Mutating a minibinder against an Actinomycetota protein

The target is an unannotated protein from Actinomycetota, or possibly one domain of it.

Target sequence: MLKGRRMAFDYGDARIGIAISDMDGLLAVPLATVKNVLETRENELRALVAEYSPIHLYVGRPLHLSGKEGESSAKAQAFSELLKDITGIPVSLIDERLSTVSAARALKEAGRTAKQARKVIDEAAAVEILEMALNAEKAKR

Starting binder: MRREELEDEILELFRKLYEINPDVLGDPRYAYRAITRDELLEMSEESLEDYLDQLEKFAERWSDYPDGGERDNFLEYIKEIREIAKELFAEEQ

Predicted structure:
């Protein structure tokens, strides 16, 4: 089991939700929400990654019930490539089938009433992505 | 204090800490969760301190939520967990 923090990202057109792990990669906590604005996002992402020095990055990849990729999946893949380019840290995609993350996202879209609540919801989705990634790491002996 | 008693205290405090945060998202599945005993047993002192630090940073951002009473309780539980954890890891010999 490698020591080091892991970081996960819930990529959205308007906002990117971010979660961070403890130093042993056991538990996930909400970290931040970054506006998805071309002029500023790279600097903000670099600053966060530099501050926490994670050893691995995870990006959620939304999938349809059939498992077919859509426009959102392609955007998540492109974002993972951007993260690799600007940070040099390994990036993996985490499939967001109709599971806890997909259901949580659907509920958040139905209950959108305030900007502040939306930021916390985006980070909570990133926490769920990171927990899936950490569980997958634990399943590998 | 015996090791198991310290573990029980920490786990109970995490349960209380988790319960403070149900209104942030309206559904606790969208935030953090209470740790399990298995997770506590796997954590090093350094990792637990780091996790507590991140929870404090998260709580400090609660300026967008109800009054500071719940945030103060959240932060106080973290302080209590930190003190008990110091005793727990001192007895690890």
């Amino acid at each position: 089991m490698l020591k080091g923090r892991r970081m996960a990202f819930d990529y959205g057109d308007a906002r990117i939700g971010i979660a961070i792990s403890d130093m042993d990669g056991l538990l996930a906590v909400p970290l931040a929400t970054v506006k998805n604005v071309l002029e500023t996002r790279e600097n903000e992402l670099r600053a966060l990654v530099a501050e926490y020095s994670p050893i691995h990055l995870y990006v959620g990849r939304p999938l349809h019930l059939s498992g077919k990729e859509g426009e959102s999946s392609a955007k998540a893949q492109a974002f993972s490539e951007l993260l690799k380019d600007i940070t040099g840290i390994p990036v993996s995609l985490i499939d967001e089938r109709l599971s806890t993350v997909s259901a949580a996202r659907a509920l958040k879209e139905a209950g959108r009433t305030a900007k502040q609540a939306r930021k916390v919801i985006d980070e909570a989705a990133a926490v769920e992505i990171l927990e899936m990634a950490l569980n997958a790491e634990k399943a590998k002996r | 204090m015996r090791r198991e008693e310290l573990e029980d205290e920490i786990l109970e405090l995490f349960r209380k800490l988790y319960e403070i945060n149900p209104d942030v998202l309206g559904d606790p599945r969208y935030a953090y969760r209470a740790i399990t005993r298995d997770e506590l047993l796997e954590m090093s002192e350094e990792s637990l301190e780091d996790y507590l630090d991140q929870l404090e940073k998260f709580a400090e951002r609660w300026s967008d939520y109800p009054d500071g009473g719940e945030r103060d309780n959240f932060l106080e539980y973290i302080k209590e967990i930190r003190e008990i954890a110091k005793e727990l890891f001192a007895e690890e010999q």

All structures here are computer models, and every binding outcome is a prediction drawn from them, not a measurement.

What happens when the starting binder, our first parent, takes P28F and I35P? Both are loop positions: Pro28 has no steady contact, while Ile35 rests against the target's Leu27. Predicted binding is about the same, so the parent stays. Phe28 finds no partner, and Pro35 still meets Leu27, suggesting that a compact nonpolar ring can do this job.

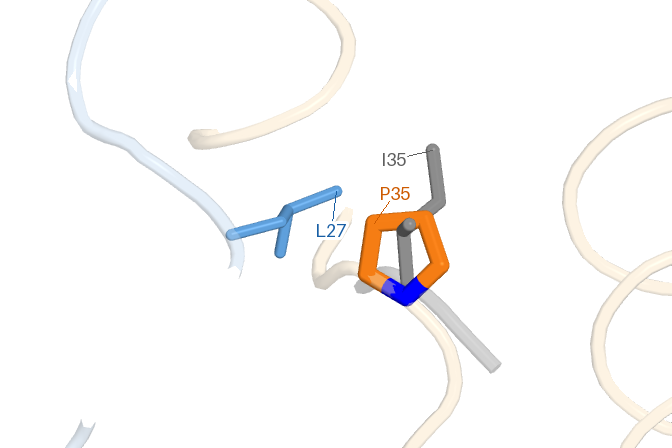
I35P beside the target's Leu27, with the old side chain in gray, the new one in orange and target residues in blue. These views use one predicted model apiece and draw its polar contacts as dashes; a bond that most other predictions lack is treated as absent in the text.

How about E42Q with D50P? Glu42, in the binder's second helix, leans on the target's Leu26. Asp50, in the third, forms a salt bridge with the target's Arg5, touches Met23 and hydrogen-bonds to its backbone. This candidate is a far poorer predicted binder, with no reliable placement on the target. Proline is the likelier culprit, since it disrupts helices and cannot replace those polar contacts.

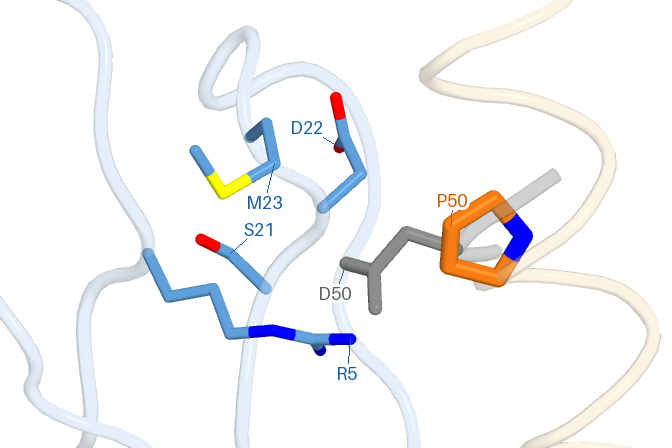
D50P near the target's Arg5, Asp22 and Met23.

What do I35L and D50S do to the same parent? They replace the binder residues facing the target's Leu27 and its Arg5 and Met23, respectively. The result is a poorer predicted binder, and the model cannot settle on a pose. Serine may be too short to stand in for aspartate, though Leu35 could share the blame.

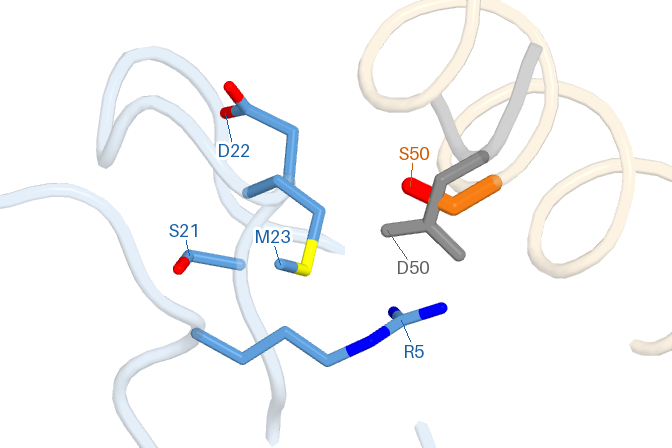
D50S with the target's Arg5, Asp22 and Met23.

And V24L with A31D, both in a binder loop? Val24 has no regular partner, and Ala31 only grazes the target's Val127. Together they make a far poorer predicted binder with no dependable pose. A charge beside a nonpolar valine may be costly, but the larger Leu24 might also disturb the loop.

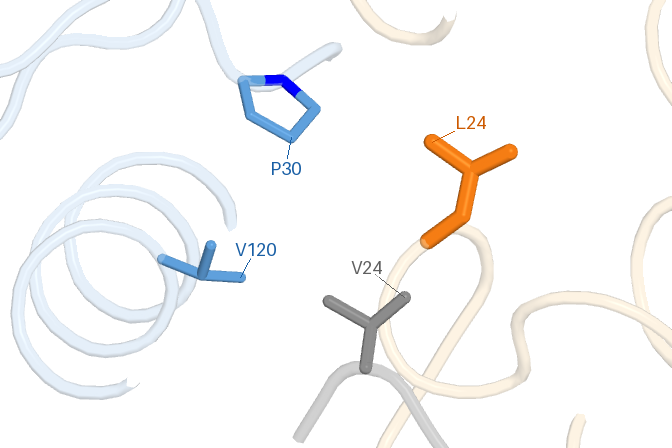
V24L, laid onto the parent's pose, with the target's Pro30 and Val120.

What comes of S47G and D50Q in the third helix? Ser47 hydrogen-bonds to the target's Asp22 and Asp24, while Asp50 pairs with Arg5 and holds Met23. The candidate is a better predicted binder and becomes the parent. Gly47 only brushes the target's loop. Gln50 gives up the salt bridge but lies against Arg5 and Met23 and keeps the backbone hydrogen bond. Elsewhere, the binder's Gly26 gains a backbone-to-backbone bond with the target's Lys119. A neutral amide may suit this acidic loop better than another negative charge, although either mutation could be responsible.

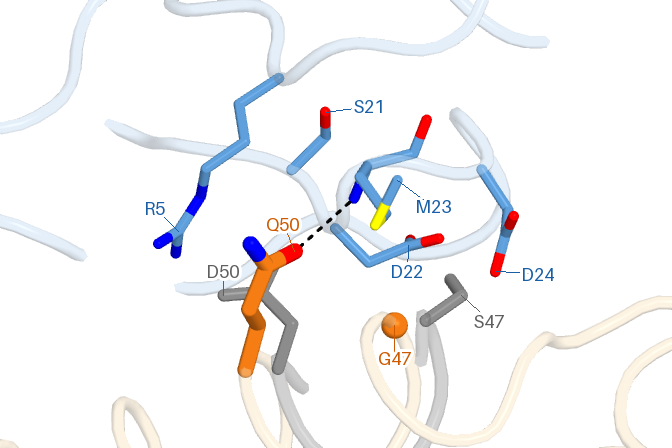
S47G and D50Q against the target's Arg5, Asp22, Met23 and Asp24.

How does this parent respond to R29E and Q50L? Loop residue Arg29 has no lasting contact, whereas Gln50 engages the target's Arg5 and Met23. Out comes a far poorer predicted binder that cannot be placed with confidence. Leucine's side chain cannot hydrogen-bond to Met23, a plausible cause, but the charge reversal at position 29 may matter too.

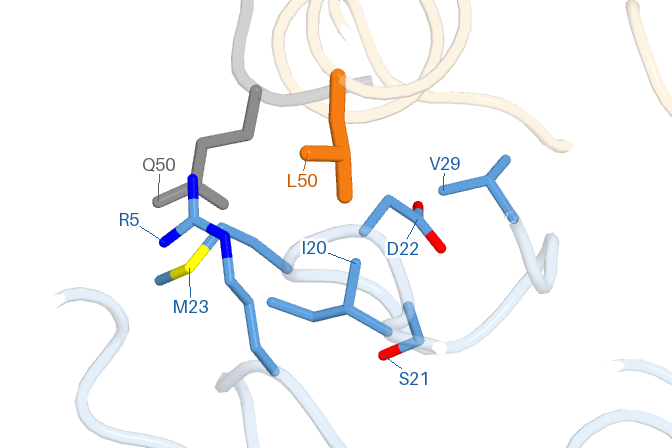
Q50L among the target's Arg5, Ile20, Met23 and Val29.

What about M43L and F58V? Met43, in the loop before the third helix, covers the target's Leu26 and Leu27, and Phe58, in that helix, sits against Pro30 and Ile121. The pair gives a poorer predicted binder. Leu43 keeps both leucines and adds Asp22, but Val58 reaches only Pro30. The binder shifts, losing the Lys119 bond and the contact between its Tyr30 and the target's Ala124. Valine's shorter reach and weaker taste for helices make it the more likely cause.

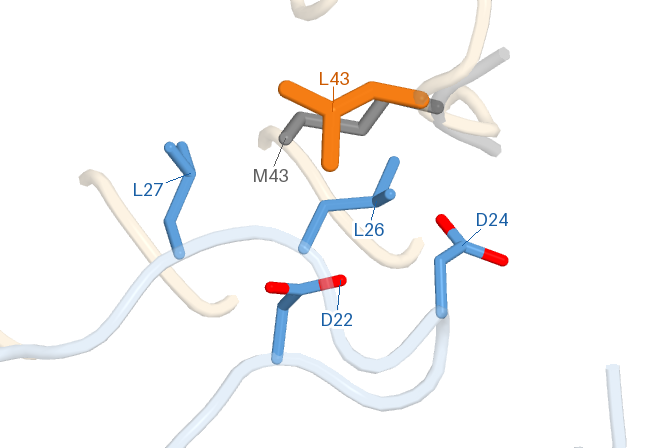
M43L beside the target's Asp22, Leu26 and Leu27.

Where do M43I and Q54G lead? Met43 again starts on the target's Leu26 and Leu27, while Gln54, in the third helix, contacts Ile20 and Val29. They lead to a better predicted binder, which takes over as the parent. Ile43 meets Asp22 and Leu26, and Gly54 just skims Val29 and Pro30. The pose moves: the binder's Val24 now touches the target's Ala117 and its Leu55 touches Val29, while hydrogen bonds to the target's Lys119 and Tyr52 disappear. Removing a side chain may let the helix settle against the nonpolar strand, but Ile43's share of the gain is unknown.

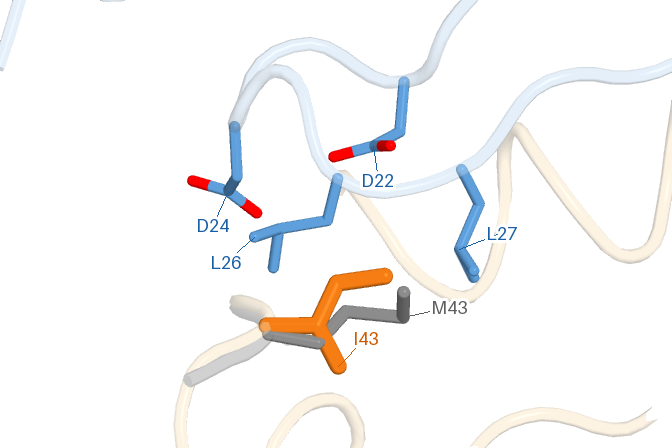
M43I with the target's Asp22, Leu26 and Leu27.

What does I35P do here, joined by E39Q? Ile35 rests on the target's Leu27, and Glu39, in the second helix, hardly reaches Leu26 and Leu27. This is an equally good predicted binder, give or take, and the parent is kept. In a shifted pose, Pro35, Gln39 and Ile43 all touch Leu27, and Gln39 hydrogen-bonds to the Leu26 backbone. The added contacts bring no evident benefit.

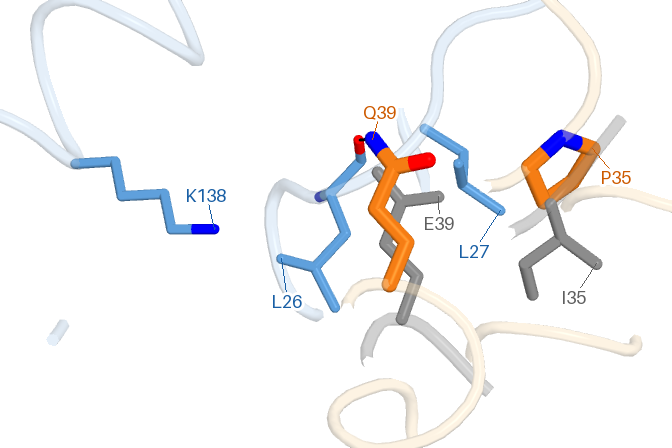
I35P and E39Q near the target's Leu26, Leu27 and Lys138.

What about L25G and W62Y, two loop positions with no steady hold on the target in this parent? Predicted binding hardly moves, and neither mutation is kept. Gly25 stays out of contact. Tyr62 lies along the target's Gln116, Lys119 and Val120 and hydrogen-bonds to Glu123, while the binder's Arg61 picks up the target's Leu31. Polar groups at an exposed edge may gain little by trading water for protein.

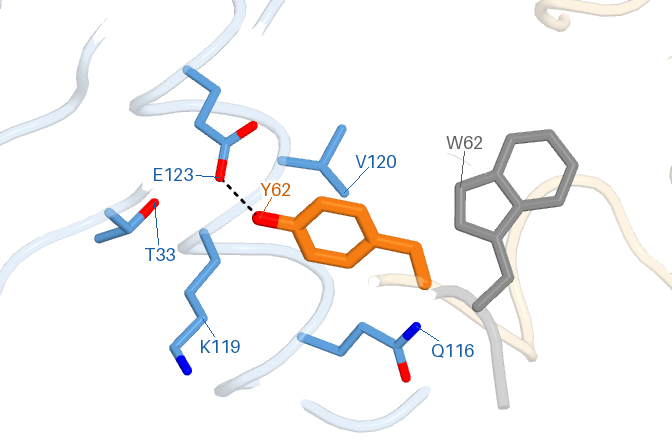
W62Y by the target's Gln116, Lys119, Val120 and Glu123.

How does W62Y fare alongside Y30H? Trp62 has no fixed partner, but loop residue Tyr30 leans on the target's helical Thr100 and Ala104. The candidate is neither a better nor a poorer predicted binder. His30 only grazes Ala124 and Val127, the binder's Ala31 reaches Ala124, and Tyr62 again bonds to Glu123. Either Tyr30's contacts matter little or the gains offset their loss.

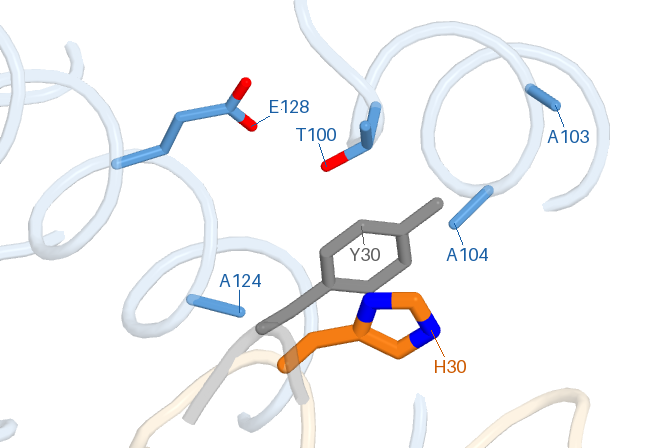
Y30H near the target's Thr100, Ala104 and Ala124.

And if W62Y comes with D38E? Neither Trp62 nor Asp38, in the second helix, engages the target consistently. Once more the predicted binding is level with the parent's. Glu38 touches nothing steadily, Tyr62 meets only Val120, and the binder's Val24 lets go of Ala117. Tyr62's contacts vary between candidates, suggesting that it is no anchor.

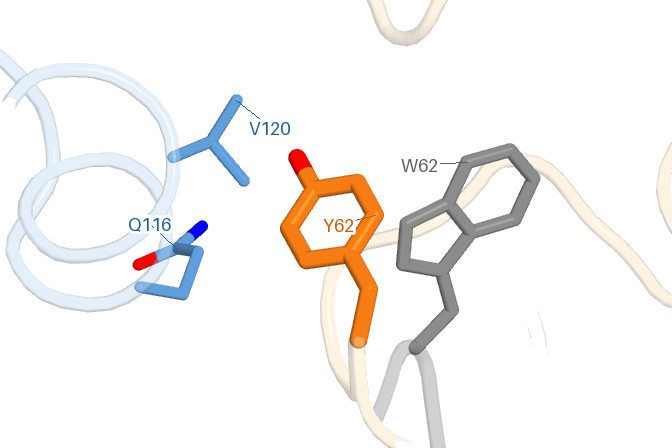
W62Y with the target's Gln116 and Val120.

What follows from I35T and Q50H? Ile35 covers the target's Leu27, while Gln50 contacts Arg5 and bonds to the Met23 backbone. A far poorer predicted binder follows, without a trustworthy pose. Histidine can hydrogen-bond, but its rigid ring may not fit where glutamine does. Threonine also brings a hydroxyl to a nonpolar contact, so both are suspects.

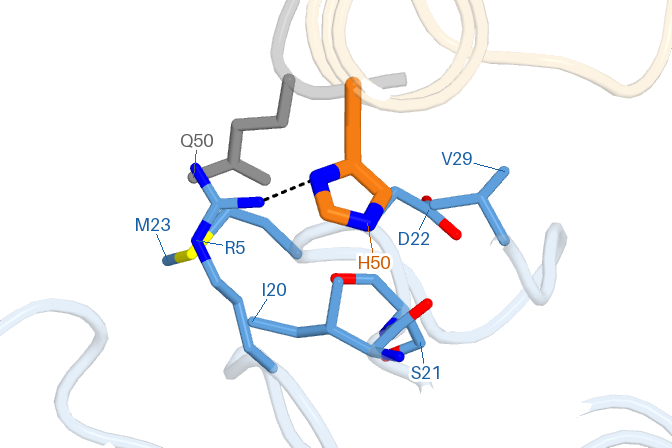
Q50H among the target's Arg5, Ile20, Met23 and Val29.

What happens when Y30H is paired with E39Q? Tyr30 starts on the target's Thr100 and Ala104, and Glu39 at the fringe of Leu26 and Leu27. The candidate is a comparable predicted binder, so the parent stands. His30 keeps only Thr100, and Gln39 again touches Leu27 and bonds to the Leu26 backbone. Both positions appear to have some latitude.

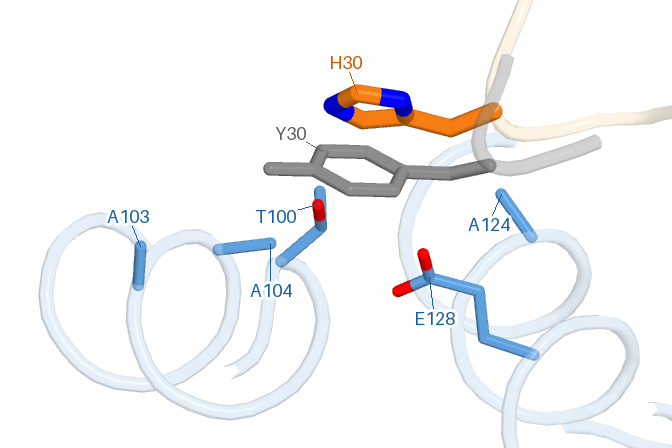
Y30H beside the target's Thr100 and Ala104.

How about I43M and Q50E? Ile43 sits against the target's Asp22 and Leu26, and Gln50 against Arg5 and Met23. These mutations yield a poorer predicted binder. Met43 returns to Leu26 and Leu27, while Glu50 keeps the Met23 bond, restores the Arg5 salt bridge and touches Asp22. Repulsion from that aspartate might outweigh the salt bridge, although the return to methionine could equally explain the drop.

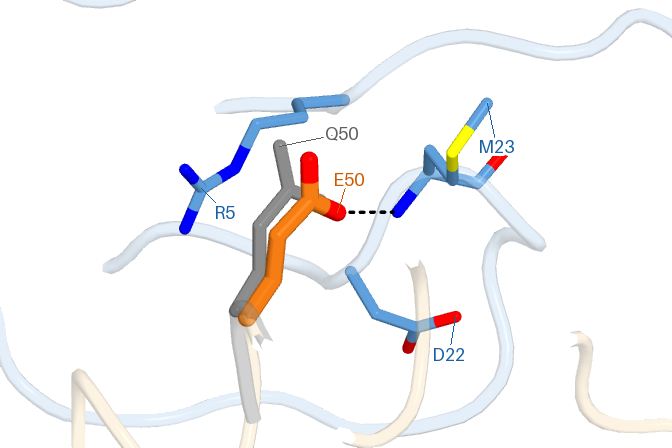
Q50E with the target's Arg5, Asp22 and Met23.

What do L25G and Y30F make of the loop? Leu25 has no steady partner, and Tyr30 contacts the target's Thr100 and Ala104. Predicted binding is essentially unchanged. Gly25 remains uninvolved and Phe30 just brushes Ala124. As the pose shifts, the binder's Glu42 forms a salt bridge with the target's Arg141 and its Ile43 meets Asp24, while its Val24 leaves Ala117. These exchanges may simply cancel.

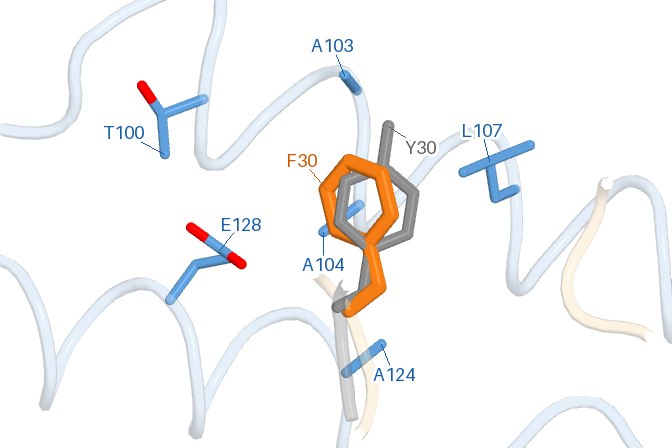
Y30F near the target's Thr100, Ala104 and Ala124.

The best design overall carries M43I, S47G, D50Q and Q54G. It is a far better predicted binder than the starting sequence, and its interface is modelled with confidence.

Final binder: MRREELEDEILELFRKLYEINPDVLGDPRYAYRAITRDELLEISEEGLEQYLDGLEKFAERWSDYPDGGERDNFLEYIKEIREIAKELFAEEQ

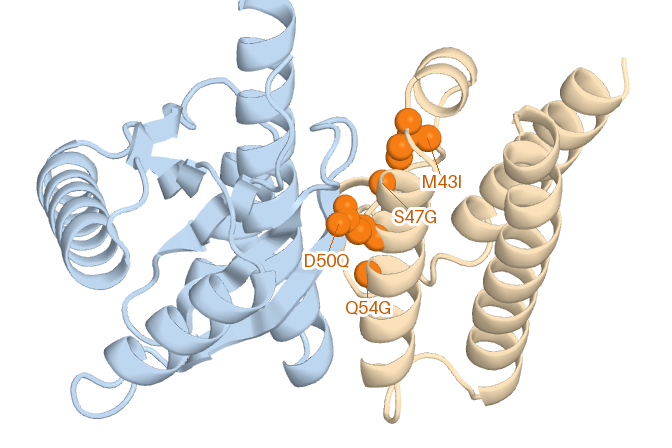
The final complex, with the target in pale blue, the binder in pale orange and the mutated side chains as orange spheres.

So what does this target want? The predictions favor a binder that covers its loop and strand from Asp22 to Pro30. Nonpolar or aromatic side chains do much of this: the binder's Ile35 on Leu27, Ile43 on Leu26, Tyr51 on Leu27 and Val29, Leu55 on Val29, and Phe58 on Pro30. Around them, the binder's Ser44 hydrogen-bonds to the target's Asp24, and its Arg33 and Arg61 form salt bridges with Glu131 and Glu123.

At binder position 50, the predictions favor glutamine, a flexible, neutral side chain that can bond to the target's Met23 backbone, with glycines nearby at 47 and 54. They lean against proline, serine, leucine, histidine or glutamate at 50, a smaller residue at 58 and an acid at 31. Mutations always came in pairs, so each of these preferences is an inference. Binder positions 25, 30, 39 and 62 tolerate the changes tried, as 35 does proline, and extra contacts there do not by themselves make a better predicted binder.